Scientist: The target is the DUF1573 domain-containing protein from Bacteroidota. Its sequence: MKKILTGLVLAVGFMASAQTISFDKTTVDYGKVEKGSEGHRYFTVTNTGDKPLVISNVKASCGCTTPEWDKTPILPGKSSKIKVGYNTNLVNPFKKLIEVFSNDPKANRSVIWIQGEVVETSK
The starting binder, our first reference: DLIIIILIIFQIYIQRIIRRLRRRINRVIDRLARLQERRERNRGNGGGSRREREREEREEERLERELQRLRRQLEILQALAEILTIIIVILLLD
Structures and binding outcomes here are all computed, not measured, so every effect on binding is a prediction. What is the binding verdict on the mutant with L67Y, L74N and Q78W, all on the binder's helix 2? In the reference, L67 packs against target V111, L74 only grazes target K106, and Q78 packs on K106 and hydrogen-bonds to its backbone.

Colleague: Favorable: stronger binding is predicted, so this mutant becomes the reference. Y67 still packs on V111 and adds a side-chain hydrogen bond to its backbone. N74 gains one to the backbone of K106, while W78 keeps only the packing there. The binder also shifts in the model, losing some contacts near the end of helix 2. The added polar contacts may help, but the three substitutions can't be separated.

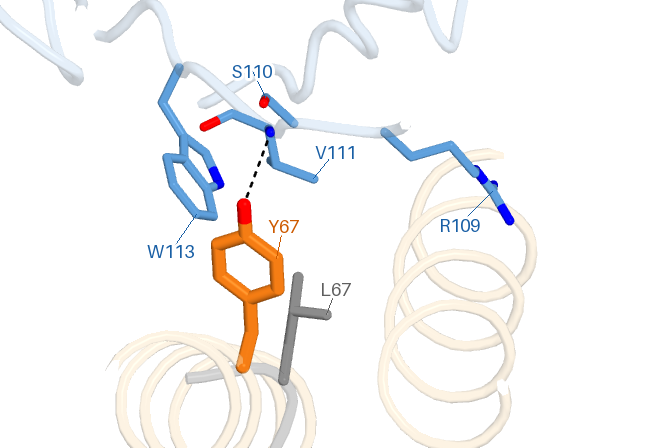
Close-up of L67Y, with the old side chain in gray, the new one in orange and target residues R109, S110, V111 and W113 in blue. Dashes in these pictures mark polar contacts in a single prediction; the text counts only contacts that most of the models share.

Scientist: Next, Q11Y and N26D on helix 1, with L93M on helix 2. Q11 and L93 have no steady target contact, and N26 uses its backbone to hydrogen-bond target R109. How would these change engagement?

Colleague: They are predicted to leave it essentially unchanged, so the reference stays. D26 keeps the backbone hydrogen bond and adds a salt bridge with R109, as opposite charges should. Y11 and M93 still touch nothing steadily. The contacts don't show why the extra salt bridge brings no gain.

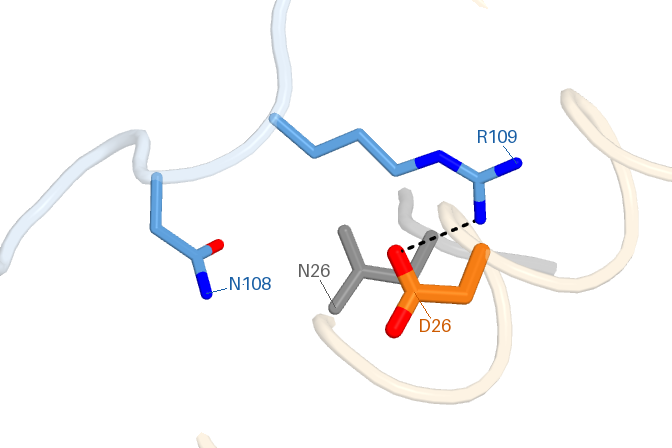
Close-up of N26D with target residues N108 and R109.

Scientist: What about R22G and D30L on helix 1, plus V89I on helix 2? R22 hydrogen-bonds to the backbone of target P105, D30 forms a salt bridge with target R109, and V89 has no steady contact.

Colleague: Harmful, by a large margin, according to the predictions; the reference stands. G22 has no side chain to reach P105, L30 only brushes R109, and N26 loses its backbone hydrogen bond to R109. I89 does gain packing on target A11. Losing the charge at 30 is a likely contributor, though R22G changes alongside it.

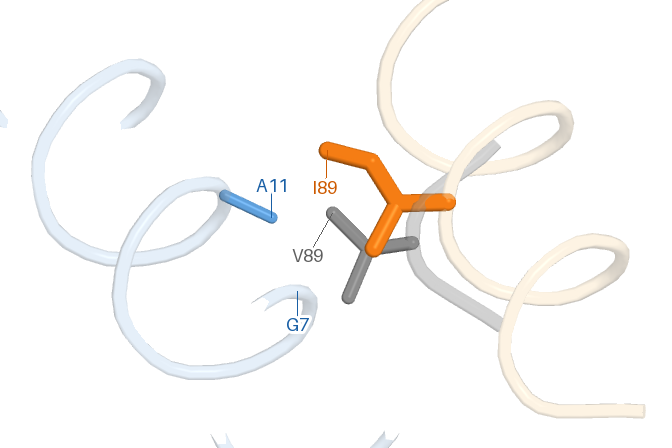
Close-up of V89I with target residues G7 and A11.

Scientist: Now I29S on helix 1, with E60A and R71D on helix 2. I29 packs on target E99, R109 and V111; E60 lightly touches target K95; R71 packs on and hydrogen-bonds to target S110. What is the impact on binding strength?

Colleague: Predicted binding strength drops sharply, and the reference is kept. The model no longer places this mutant reliably on the target, so new contacts can't be read. I29S swaps a greasy side chain for a small polar one, which probably hurts packing, but the other two substitutions may share the blame.

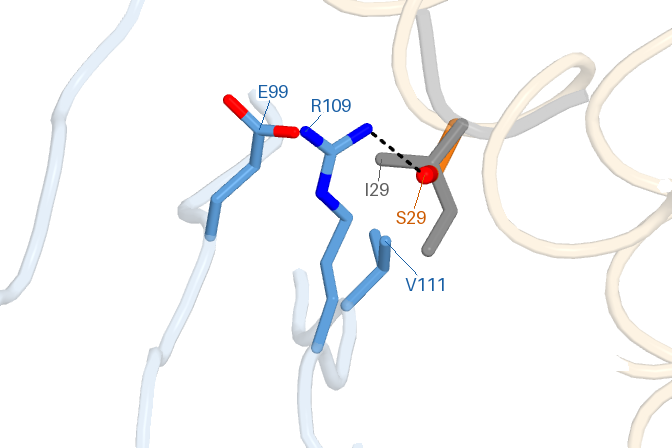
Close-up of I29S with target residues E99, R109 and V111.

Scientist: Then Q11I and R43T on helix 1, and E64H on helix 2. Q11 is still without a steady contact, R43 sits near the like charge of target K96, and E64 pairs with target K95 while packing on target W113. Harmful or helpful?

Colleague: Harmful, the predictions suggest, so the reference is unchanged. H64 keeps the W113 packing but has a hydrogen bond to K95 in place of the salt bridge. I11 only grazes target V12, and T43 contacts nothing steadily. Loss of the negative charge at 64 may matter; removing the like charge at 43 doesn't rescue the mutant.

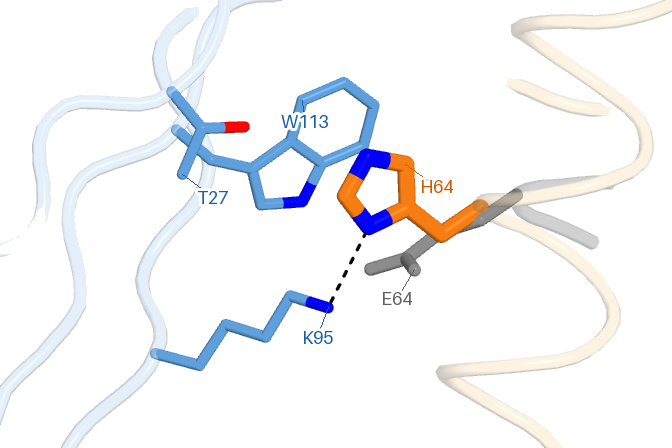
Close-up of E64H with target residues T27, K95 and W113.

Scientist: Consider Y67F, N74Y and L92V, all on helix 2. Y67 packs on V111 and hydrogen-bonds to its backbone, N74 hydrogen-bonds to the backbone of K106, and L92 lightly touches target T6. What's the verdict?

Colleague: Indifferent: no real change is predicted, and the reference stays. F67 keeps the packing but, lacking a hydroxyl, loses the hydrogen bond. Y74 retains its bond to K106, V92 loses its light touch, and R71 loses its hydrogen bond to S110. The aromatic ring at 67 may matter more than its hydroxyl.

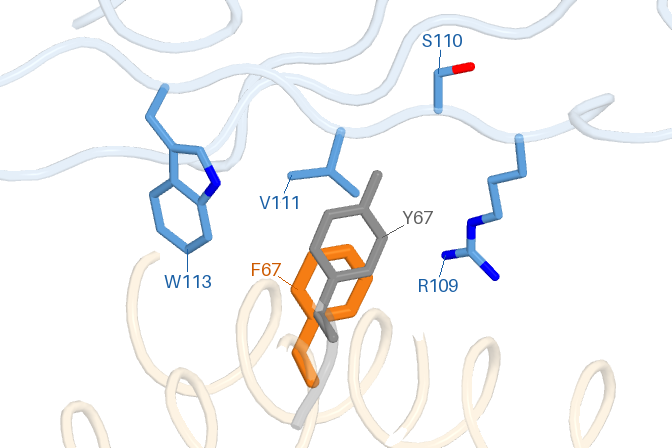
Close-up of Y67F with target residues R109, S110, V111 and W113.

Scientist: How would R22I and D30Y on helix 1, with E64F on helix 2, change engagement? R22 bonds to the P105 backbone, D30 salt-bridges R109, and E64 pairs with K95 and packs on W113.

Colleague: They weaken it greatly, by prediction, so the reference holds. I22 packs on K106 instead, Y30 barely meets R109, and F64 packs on V111 and W113 without the K95 salt bridge. Hydrophobic contacts are gained, yet two acids facing basic target residues are gone, which probably costs more.

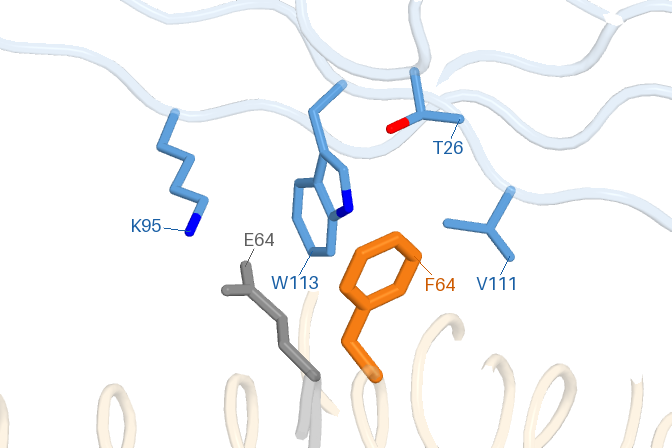
Close-up of E64F with target residues T26, K95, V111 and W113.

Scientist: And E60K, Y67F and I88Y on helix 2? E60 lightly touches K95, Y67 has its V111 contacts, and I88 has no steady contact. What happens to binding strength?

Colleague: It is expected to decrease by a wide margin; the reference remains. K60 packs on K95 and bonds to its backbone, F67 packs on V111 and W113, and Y88 still lacks a steady contact. The binder shifts, and Q36 loses its bond to the K95 backbone. Placing a positive charge beside K95 is a plausible problem. Y67F looked neutral in other company, so it is a less likely culprit.

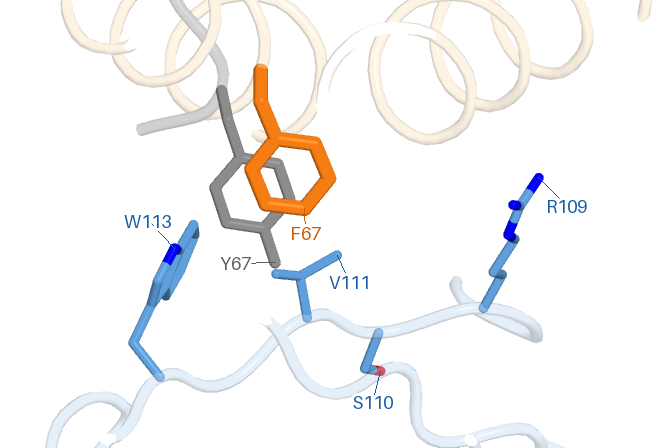
Close-up of Y67F, here alongside E60K and I88Y, with target residues R109, S110, V111 and W113.

Scientist: Is the combination of Q15A and A33H on helix 1 with E64L on helix 2 harmful or helpful? Q15 has no steady contact, A33 barely reaches E99, and E64 has its K95 salt bridge and W113 packing.

Colleague: Harmful, on the predicted ranking, and the reference stays. H33 packs on target K59, S61, L97 and E99, while A15 only brushes target F14. L64 keeps W113 but can't pair with K95. That lost charge is a reasonable suspect, as with the other replacements at 64, though none was tested alone.

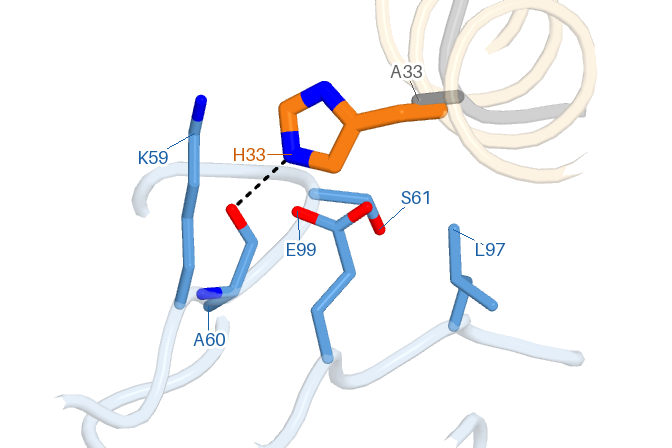
Close-up of A33H with target residues K59, A60, S61, L97 and E99.

Scientist: A33H again, now with R43L on helix 1 and I88M on helix 2. A33 barely reaches E99, R43 lies near K96, and I88 touches nothing steadily. What's the verdict?

Colleague: Indifferent: the prediction shows no real change, so the reference is kept. H33 packs on S61, L97 and E99 and hydrogen-bonds to E99; M88 packs on target V9; L43 has no steady contact. N26 loses its backbone bond to R109. Gains and losses may offset, but the contacts don't settle it.

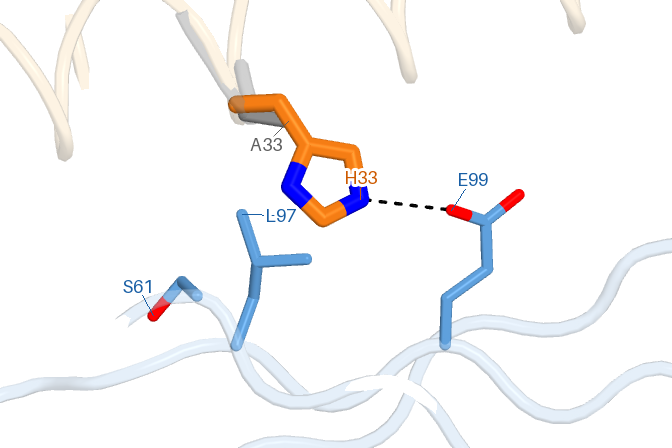
Close-up of A33H, here alongside R43L and I88M, with target residues S61, L97 and E99.

Scientist: How would E60Y, Q68Y and L93A, all on helix 2, change engagement? E60 lightly touches K95, Q68 lightly touches W113, and L93 has no steady contact.

Colleague: They are predicted to strengthen it, and this mutant becomes the new reference. Y60 packs on K95 and hydrogen-bonds to W113. Y68 packs on target T26 and W113 and hydrogen-bonds to T26. A93 still touches nothing steadily. The two tyrosines likely help by pairing aromatic surface with polar reach, though their shares are unknown.

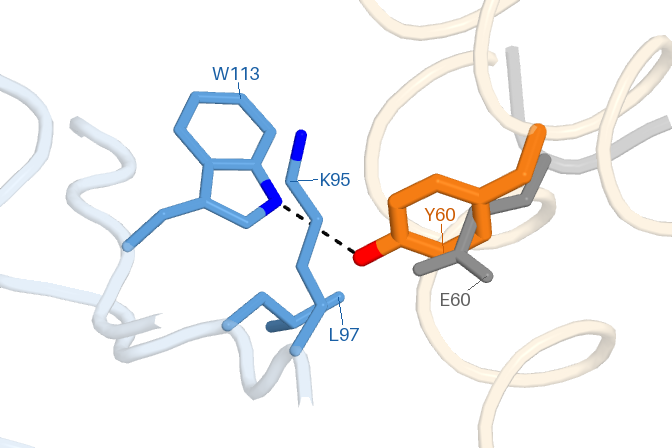
Close-up of E60Y with target residues K95, L97 and W113.

Scientist: From that reference, take D1E at the N-terminal loop with Y67L and Y68N on helix 2. D1 salt-bridges target K2, Y67 packs on V111 and W113 and bonds to the V111 backbone, and Y68 has its T26 and W113 contacts. What is the impact?

Colleague: Binding strength falls steeply in the predictions, so the reference stays. L67 keeps only V111, N68 has no steady contact, and E1 loses K2 despite keeping its charge. Losing two aromatic rings beside W113 is the likeliest reason, without separating one from the other.

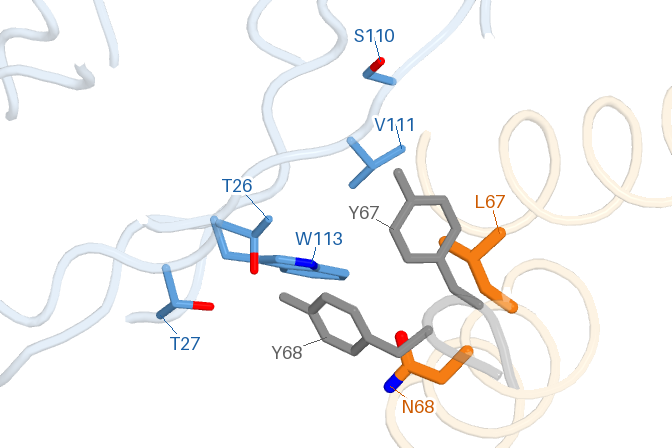
Close-up of Y67L and Y68N with target residues T26, T27, S110, V111 and W113.

Scientist: What about D30N on helix 1, with N74K and L92I on helix 2? D30 salt-bridges R109, N74 bonds to the K106 backbone, and L92 packs on target L5 and T6.

Colleague: Unfavorable: much weaker binding is predicted, and the reference holds. N30 still hydrogen-bonds to R109 but has no charge to pair with it. K74 keeps its bond and packs on K106, putting like charges together. I92 keeps both contacts. The charge changes are the likelier cause.

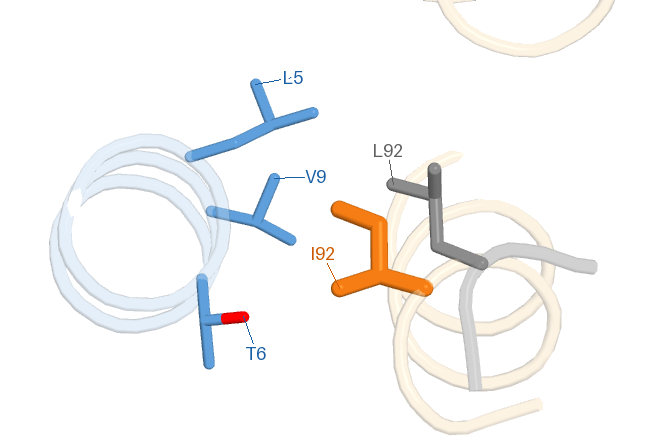
Close-up of L92I with target residues L5, T6 and V9.

Scientist: Now three on helix 1: Q36Y, E40K and R43Y. Q36 hydrogen-bonds to S61 and the L97 backbone and packs on K96 and L97; E40 salt-bridges K96; R43 sits near K96. Harmful or helpful?

Colleague: Strongly harmful, as modelled, so the reference is retained. Y36 packs on S61, target C62 and K96 and bonds to K96, but loses L97. K40 has no steady contact, Y43 packs on target N92, and the binder shifts. Reversing the charge at 40 opposite K96 is a likely contributor.

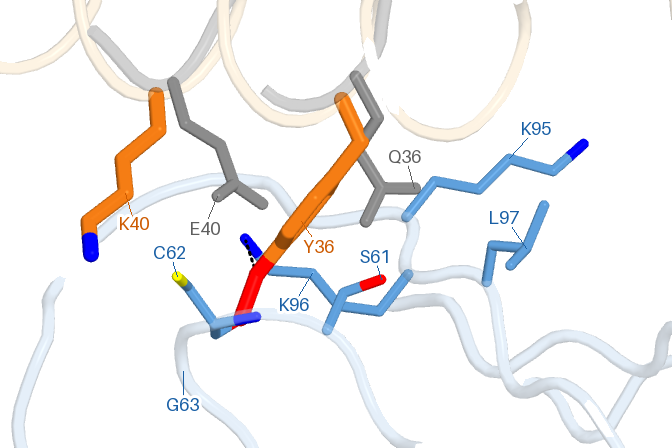
Close-up of Q36Y and E40K with target residues S61, C62, G63, K95, K96 and L97.

Scientist: And D1F in the N-terminal loop, with I29V and Q36R on helix 1? D1 pairs with K2, I29 packs on E99, R109 and V111, and Q36 has its S61, K96 and L97 contacts. How does engagement change?

Colleague: It weakens greatly, by prediction; the reference stays. The model gives no dependable placement, so the new contacts are unknown. Q36R brings a positive charge toward K96, which may repel, but the substitutions can't be told apart.

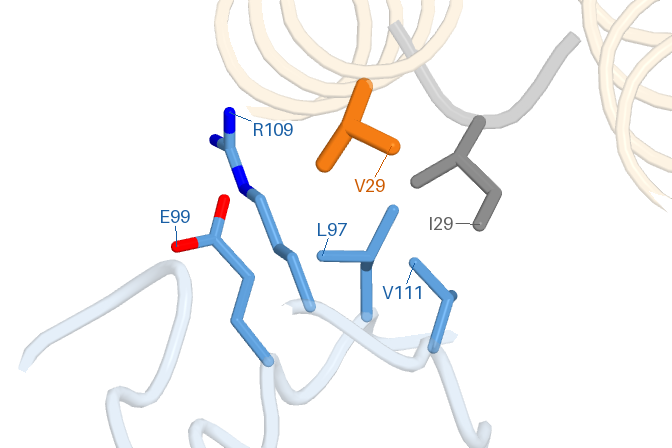
Close-up of I29V with target residues L97, E99, R109 and V111.

Scientist: Next, D1Q in the loop, E40D on helix 1 and Y67V on helix 2. D1 pairs with K2, E40 with K96, and Y67 has its V111 and W113 contacts. What is the impact?

Colleague: Binding strength is predicted to decrease, so the reference is unchanged. D40 keeps the K96 salt bridge, Q1 loses K2, and V67 barely reaches V111. The smaller, non-aromatic side chain at 67 is a likely reason, with D1Q possibly adding to it.

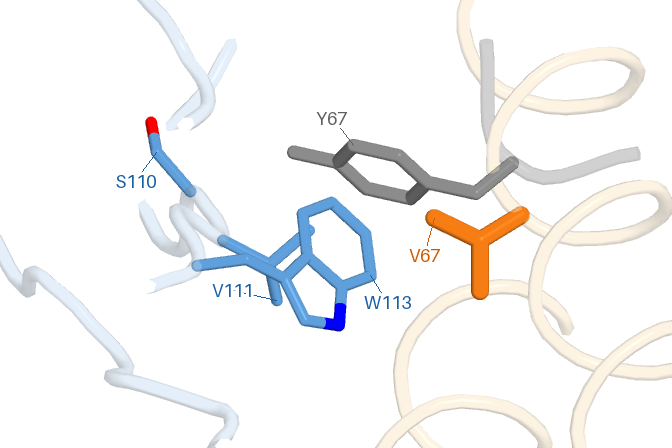
Close-up of Y67V with target residues S110, V111 and W113.

Scientist: So which design comes out on top, and what does this target want?

Colleague: The best is the mutant that added E60Y, Q68Y and L93A to L67Y, L74N and Q78W. It is predicted to bind far better than the starting design. Its sequence: DLIIIILIIFQIYIQRIIRRLRRRINRVIDRLARLQERRERNRGNGGGSRREREREEREYERLEREYYRLRRQNEILWALAEILTIIIVILLAD

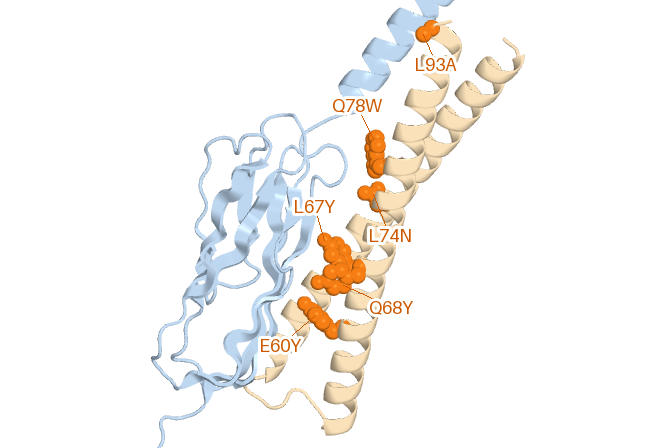
The whole final complex, with the target in pale blue, the binder in pale orange and the side chains that differ from the start as orange spheres.

Colleague: The predictions favor aromatic side chains on helix 2 around V111 and W113. Tyrosine suits 60, 67 and 68; phenylalanine at 67 may do as well, but leucine and valine appear only in weaker mutants. N74 suits the K106 backbone, and tyrosine there looks tolerable.

The target's basic residues call for acids: D1 for K2, D30 for R109, E40 for K96 and E64 for K95. Every mutant that neutralizes or reverses one of these is predicted to be weaker, though always with other changes present. On helix 1, keep R22 for the P105 backbone, I29 for packing, and Q36 for S61 and L97; their replacements also appear only in weaker combinations.

Avoid adding positive charge near K95, K96 or K106, and don't count on extra contacts alone: several mutants gain some without any predicted benefit. Position 93, which has no steady contact, seems free to vary.